# Nanobody variants against a PadR-like transcriptional regulator

The target is a PadR-like family transcriptional regulator from Actinomycetes.

Target sequence: MLLAVLEPGPLHGYAVIEALRQRSGGRFDLPTGTVYPALRALERAGHLSGDWSTVGGRKRRTYQLTGSGRRALAAERTEWRAYSSALDATLAEAT

Starting nanobody, numbered sequentially along the chain: DVQLQASGGGSVQAGGSLRLSCVASQNLDQFLVMGWYRQVPGSQRERVALIRDDRTDYAGSVEGRFTISRDNAKNSIYLQMNNLKPEDSAVYYCRAYGLAFYWGQGTQVTVSS

Predicted complex (target, then binder):
């Protein structure tokens, strides 16, 4: 899900946390201690790049997808559609 | 980093039962979907069971015999396997989707006829 929230454009860490909360309907209301290590792991894997920027005189690390990150997002979407289709089909058959 | 540790595999006779456990190294709050997959050597991994919130899904070959459950307090999901058959023999893996996709280490299940 981290890759999906970064697809529209670069976000700093707090904005990523907010985007996760909003896109999941509150399901992903997660602390920085959970989200930031996951961002760092994706950056180490080459799926994100981080750049420093200045907002209000303070530095922030802004994350964006790499080409590798966009390919990984496509694979995530394929698996997510498979999960959603299976669960939705089961519900449709029950009704 | 998220780690998933599967355990509870073993050898049983056909008709027997096993309960697999998968413990996450972090709170399950970050996961939207969790589940169990299995793999026979030389084949692709196949979906066995999924759990999303209150909803479950099972492969047709295990429906009515296997039950997936979740215990958030223990950061764990389980697979109760009843009425086991020799064709259920495989390495069982847990999987989770949330911030990313995660795989657990496998646990071997062997069912003798």
């Amino acid at each position: 899900m981290l890759l999906a929230v970064l697809e529209p454009g670069p976000l700093h860490g707090y904005a990523v946390i907010e985007a996760l909360r909003q896109r999941s309907g509150g399901r992903f209301d997660l602390p920085t201690g959970t989200v930031y290590p996951a961002l760092r792991a994706l950056e180490r894997a080459g799926h994100l790049s981080g750049d420093w920027s200045t907002v209000g005189g303070r530095k922030r690390r802004t994350y964006q997808l790499t080409g590798s990150g966009r390919r990984a997002l496509a694979a995530e979407r394929t698996e997510w559609r498979a999960y959603s289709s299976a669960l939705d089909a089961t519900l449709a058959e029950a009704t | 980093d998220v780690q998933l540790q599967a355990s509870g595999g073993g050898s049983v006779q056909a008709g027997g039962s096993l309960r697999l456990s998968c413990v996450a190294s972090q709170n399950l709050d970050q996961f939207l979907v969790m589940g169990w997959y299995r793999q026979v050597p030389g084949s692709q991994r196949e979906r066995v069971a999924l759990i999303r919130d209150d909803r479950t899904d099972y492969a047709g070959s295990v429906e009515g015999r296997f039950t997936i459950s979740r215990d958030n307090a223990k950061n764990s999901i389980y697979l109760q396997m009843n009425n086991l058959k020799p064709e259920d023999s495989a390495v069982y893996y847990c999987r989770a989707y949330g911030l990313a996709f995660y795989w657990g280490q496998g646990t071997q299940v062997t069912v003798s006829s």

All structures and binding outcomes here are computational estimates, and none has been measured.

## 1. R95K + L99P

The CDR3 substitutions R95K + L99P are predicted to weaken binding. Lysine keeps the positive charge, while proline stiffens the loop and removes a backbone NH. Neither the starting design nor the variant docks convincingly, so contacts cannot explain the difference. The starting design remains the baseline.

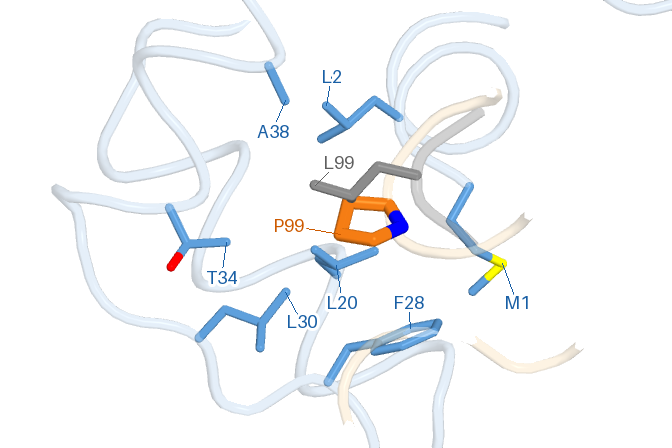
L99P, with the old side chain in gray, the new one in orange and target residues including M1, L2, L20 and L30 in blue. Each close-up shows one of several predicted models, with close polar atoms joined by dashes; the discussion ignores those that don't recur across predictions.

## 2. L99F + F101Y

With L99F + F101Y, the modelled interface deteriorates. The pair adds aromatic bulk and a hydroxyl to CDR3, but there is again no reliable pose to interpret. Both substitutions are dropped.

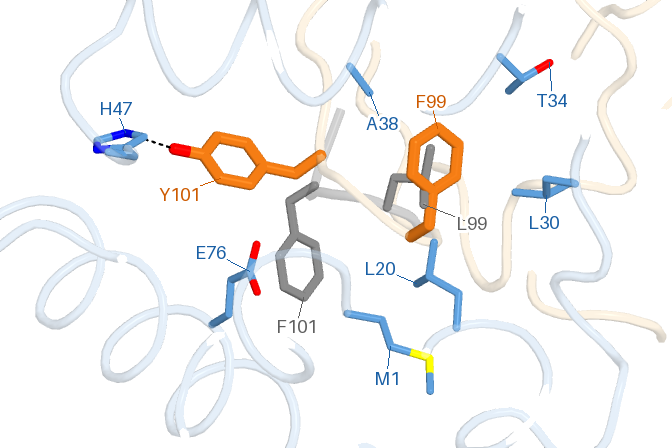
L99F + F101Y with target residues including L20, L30, H47 and E76.

## 3. D29N + T56M

D29N + T56M is predicted to strengthen binding and becomes the baseline. A credible pose emerges, in which the backbone of N29 in CDR1 hydrogen-bonds to target R27. M56 in CDR2 makes no consistent contact with the target. That points toward the neutral amide at 29, although methionine could be acting indirectly.

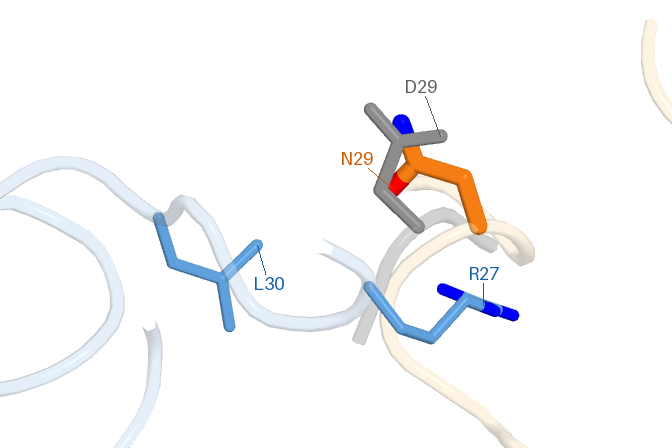
D29N with target R27 and L30.

## 4. N29Q + G98P

N29Q + G98P is predicted to bind much more weakly and is discarded. In the baseline, the backbone of N29 bonds to target R27, and G98 in CDR3 pairs backbone to backbone with target M1. The variant has no dependable pose. Proline may distort the loop beside M1, though the longer glutamine could also contribute.

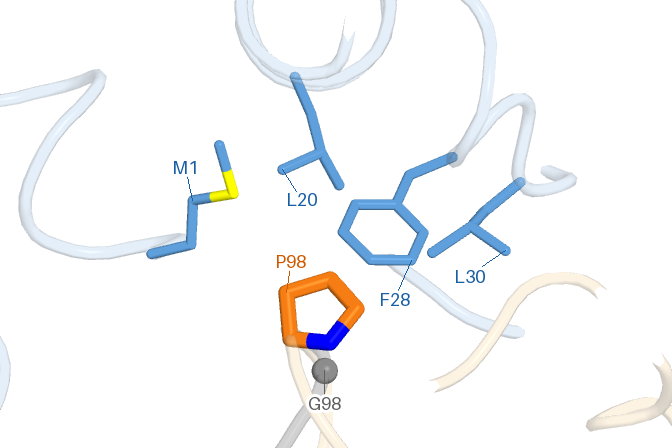
G98P with target M1, L20, F28 and L30.

## 5. F31D + F101R

The modelled interface deteriorates sharply with F31D + F101R, leaving the baseline in place. F31 in CDR1 had a backbone hydrogen bond to target R27, and F101 in CDR3 lay against target E76 and E79. The new charges look complementary to those partners, yet the binder no longer docks reliably. One or both rings may give support that a charged side chain cannot.

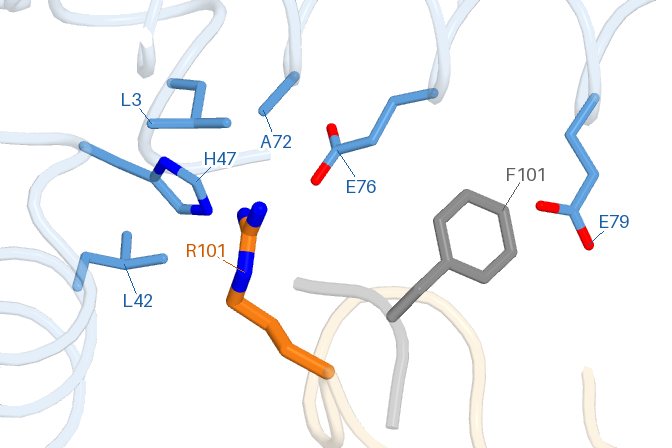
F101R laid onto the earlier design's pose, with target residues including L42, E76 and E79.

## 6. R52V + G98Q

R52V + G98Q is far inferior by the score and is not kept. Baseline R52 in CDR2 rests against target L87, while G98 bonds to the target backbone at M1. With the pose now uncertain, two explanations are plausible: valine lacks arginine's reach, or glutamine cannot adopt the conformation that glycine allows.

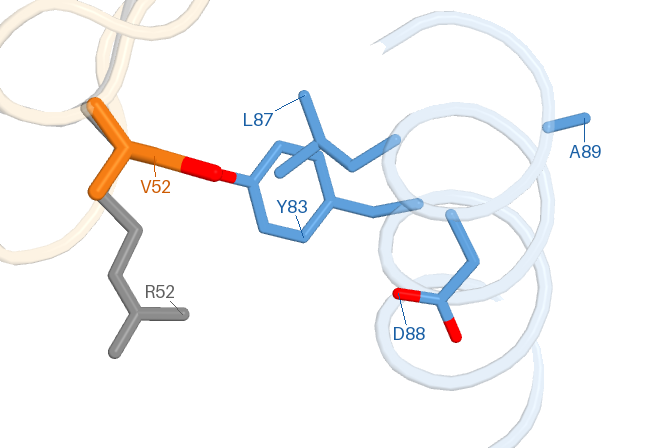
R52V with target Y83, L87, D88 and A89.

## 7. R55L + Y102F

Binding is predicted to weaken with R55L + Y102F, so the baseline stands. R55 in CDR2 touches target L87 and forms a salt bridge with target D88, whereas Y102 in CDR3 has no lasting target contact. The variant yields no trustworthy pose. Leucine cannot make the salt bridge, a possible cause that is not separated from the loss of the tyrosine hydroxyl.

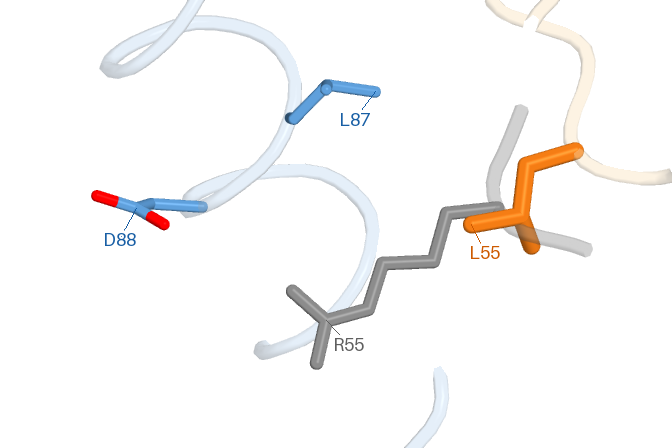
R55L with target L87 and D88.

## 8. D57L + A100N

D57L + A100N leaves predicted binding about the same and is not carried forward. In CDR2, leucine sits against target A86 just as aspartate did. In CDR3, A100 only grazed target M1, L42 and E76, while N100 settles against L42.

Elsewhere, binder R52 leaves target L87, binder F101 leaves target E79, and the salt bridge from binder R55 to target D88 breaks. Gains and losses may cancel, and that salt bridge appears dispensable for docking.

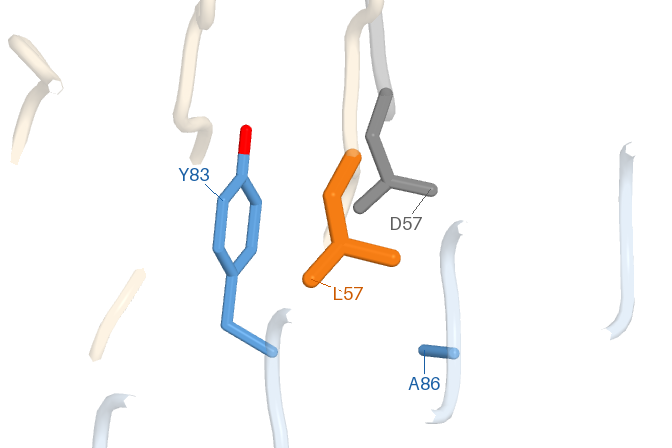
D57L with target Y83 and A86.

## 9. Q30N + A100R

Q30N + A100R is predicted to bind more tightly and takes over as the baseline. In CDR1, Q30 lay against target L30, while the shorter N30 only brushes target F28, L30 and T34. R100 replaces alanine's glancing contacts with packing against target L42, and its neighbor L99 gains target V35. Meanwhile, binder V33 leaves target W80, and G98 loses its bond to target M1.

Arginine's long aliphatic stem may help seat CDR3 on this nonpolar patch. However, N100 also reached L42 without a net gain, so that contact alone may not explain the result.

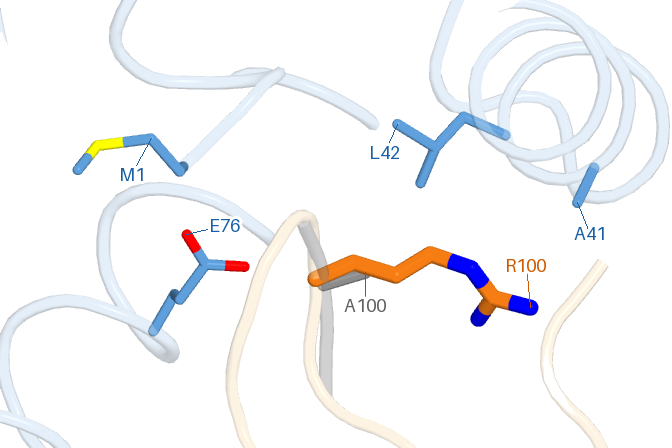
A100R with target M1, A41, L42 and E76.

## 10. R52K + L99Y

R52K + L99Y is predicted to weaken binding greatly and is set aside. Baseline R52 makes only marginal contact with target W80. L99, by contrast, pairs with the target backbone at M1 and L2 and nestles among target L2, L20, F28, L30, T34, V35 and A38. No convincing pose survives. Tyrosine is the likelier cause, since this largely hydrophobic pocket may not accommodate its ring and hydroxyl.

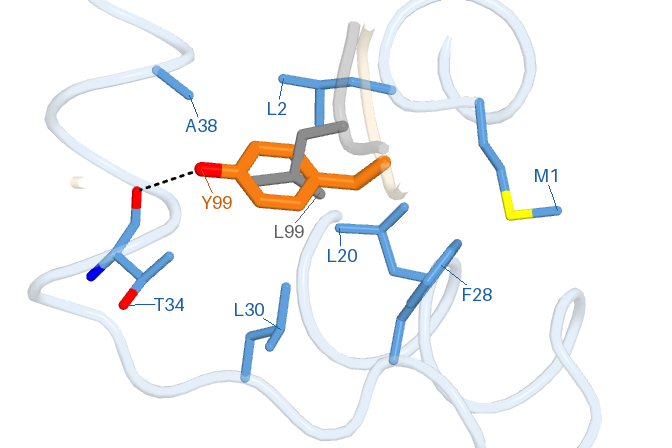
L99Y with target residues including L2, L20, F28, L30 and A38.

## 11. L32D + V33A

The modelled interface improves greatly with the CDR1 pair L32D + V33A, which becomes the baseline. L32 lay against target R27, F28 and W80, whereas D32 hydrogen-bonds to target Y83. A33 keeps valine's contact with Y83.

The surrounding contacts shift too. Binder R52 gains a hydrogen bond to target S84. Binder Y97 gives up target E76 and the M1 backbone, and instead rests against and hydrogen-bonds to target E79. A carboxylate suits the Y83 hydroxyl, and alanine may leave the ring more room, but neither substitution is tested alone.

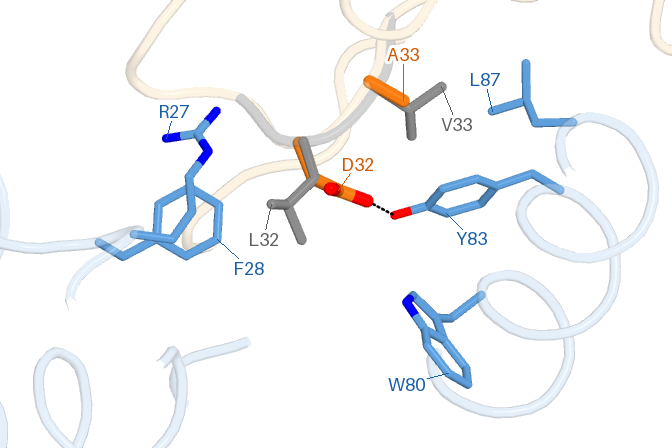
L32D + V33A with target R27, F28, W80, Y83 and L87.

## 12. N29G + F31P

N29G + F31P is predicted to bind far more weakly, and the baseline is retained. Both original residues bond to target R27 through their backbones. G29 merely skims target R27 and L30, and P31 has no stable contact.

Binder D32 and R52 lose their hydrogen bonds to target Y83 and S84, and binder D1 leaves target P37. New packing of binder R52 on target Y83, and of binder Y97 and F101 on target W80, does not compensate. A flexible glycine and a rigid proline probably reshape CDR1 and shift the whole binder.

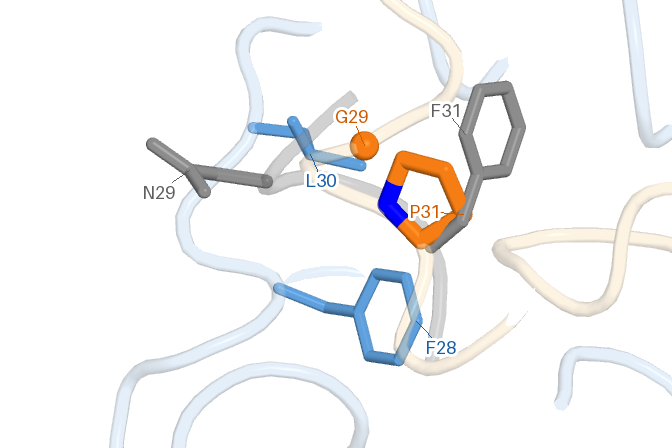
N29G + F31P, with the old binder laid onto the new pose, beside target F28 and L30.

## 13. Y97E + G98A

By the score, Y97E + G98A is markedly inferior and is rejected. Baseline Y97 hydrogen-bonds to target E79 and lies against E79 and Y83, while G98 has only slight contact with target M1. The variant cannot be placed with confidence. Glutamate removes the ring and may repel E79, and even alanine could restrict the loop at 98.

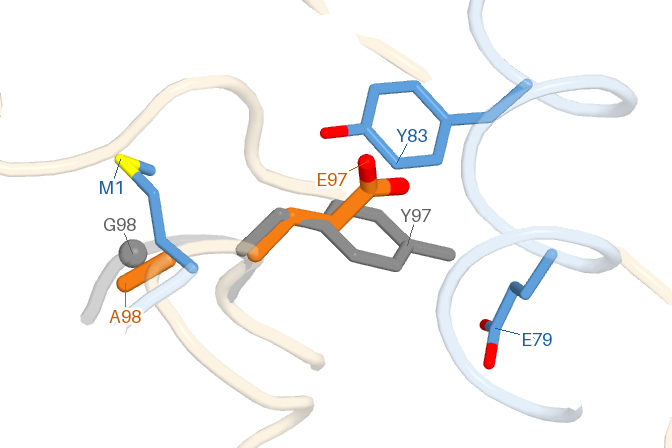
Y97E + G98A laid onto the earlier design's pose, with target M1, E79 and Y83.

## 14. L99N + R100K

L99N + R100K is predicted to weaken binding severely, so the baseline is unchanged. L99 occupies its pocket, and R100 lies along target A38, A41 and L42. The variant has no well-defined pose. Asparagine is close to leucine in size but polar, so burying it is probably costly. Lysine keeps the charge at 100, and its own effect is unresolved.

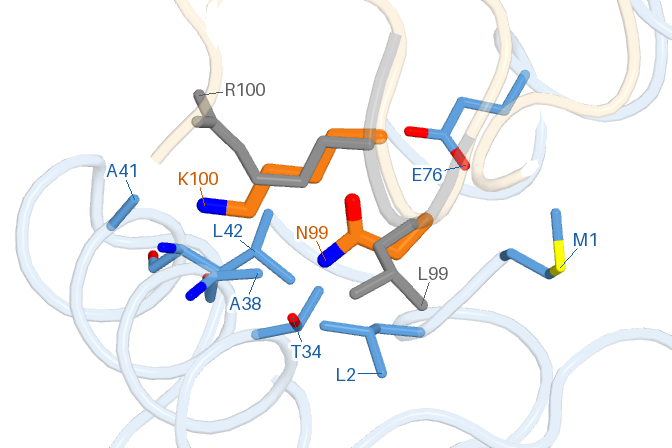
L99N + R100K laid onto the earlier design's pose, with target residues including L2, T34, A38, A41 and L42.

## 15. Y97L + G98S

The modelled interface deteriorates heavily with Y97L + G98S, and neither substitution is kept. A reliable pose is lost along with the tyrosine that met target E79 and Y83. Leucine is hydrophobic but cannot donate the hydrogen bond to E79. Serine may also hinder the loop, as every replacement of G98 so far accompanies a large predicted loss.

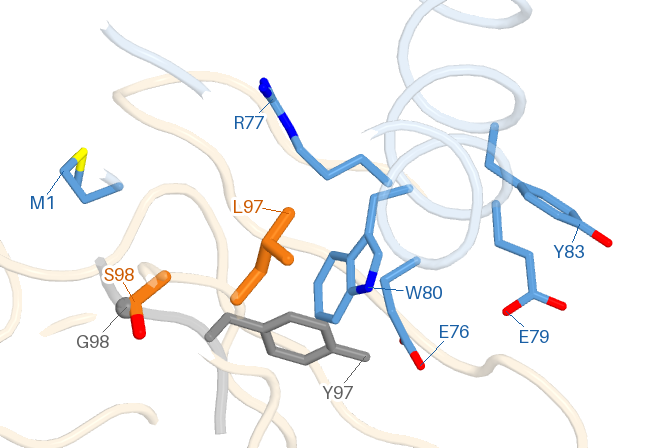
Y97L + G98S with target residues including M1, E79, W80 and Y83.

## 16. D32N + Y97S

D32N + Y97S is predicted to bind much more weakly and is not adopted. D32 and Y97 both engage target Y83, and without them the docking is uncertain. Asparagine is a weaker hydrogen-bond acceptor than aspartate, and serine's hydroxyl probably cannot reach target E79. G98 is intact here, so its loss cannot account for every setback among the Y97 variants.

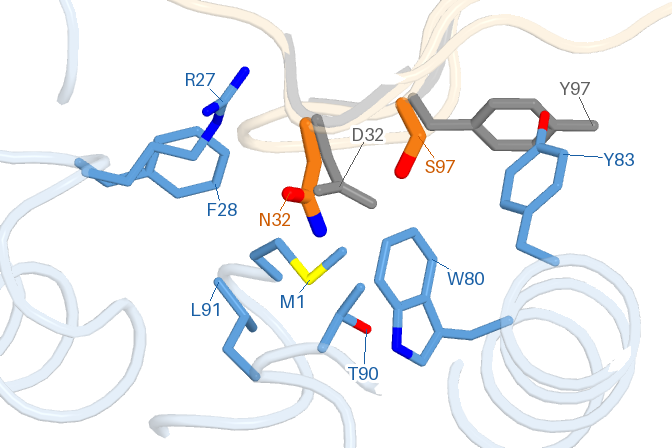
D32N + Y97S with target residues including R27, F28, W80 and Y83.

## What the predictions favor

The best design comes from variant 11 and carries D29N + Q30N + L32D + V33A + T56M + A100R. It has a confidently modelled interface and is far superior to the starting design by the score.

Final sequence: DVQLQASGGGSVQAGGSLRLSCVASQNLNNFDAMGWYRQVPGSQRERVALIRDDRMDYAGSVEGRFTISRDNAKNSIYLQMNNLKPEDSAVYYCRAYGLRFYWGQGTQVTVSS

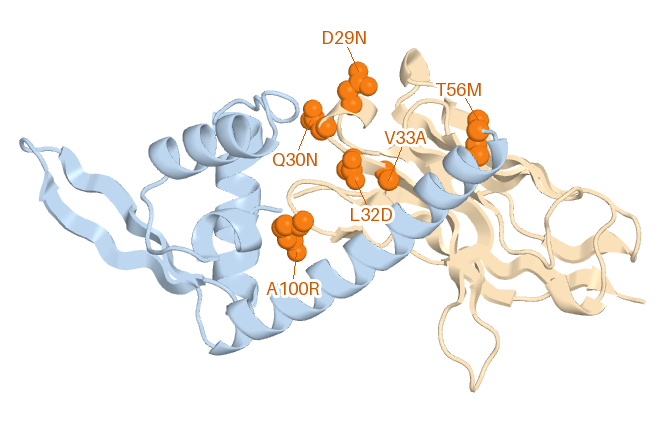
The final complex, with the target in pale blue, the binder in pale orange and side chains that differ from the start as orange spheres.

Substitutions were made in pairs, so preferences at single positions are inferences. In CDR3, the predictions favor leucine at 99, bonded to the target backbone at M1 and L2 and enclosed by target L2, L20, L30, T34, V35 and A38. Beside it, they favor glycine at 98 and a long side chain such as R100 along target A38, A41 and L42. Target E79 takes a salt bridge from binder R95, a hydrogen bond from the hydroxyl-bearing ring of Y97, and packing from F101.

In CDR1, the favored arrangement has the backbones of N29 and F31 bonded to target R27, with an acceptor at 32 and a small residue at 33 against target Y83. In CDR2, binder R52 hydrogen-bonds to target S84, while L50, R55 and D57 cover the helix from target Y83 to L91.

The predictions argue against aromatic, polar or proline residues at binder position 99, and against replacing Y97 or G98. They also disfavor introducing glycine and proline together in CDR1, and trading the phenylalanines at 31 and 101 for charges, however complementary those look.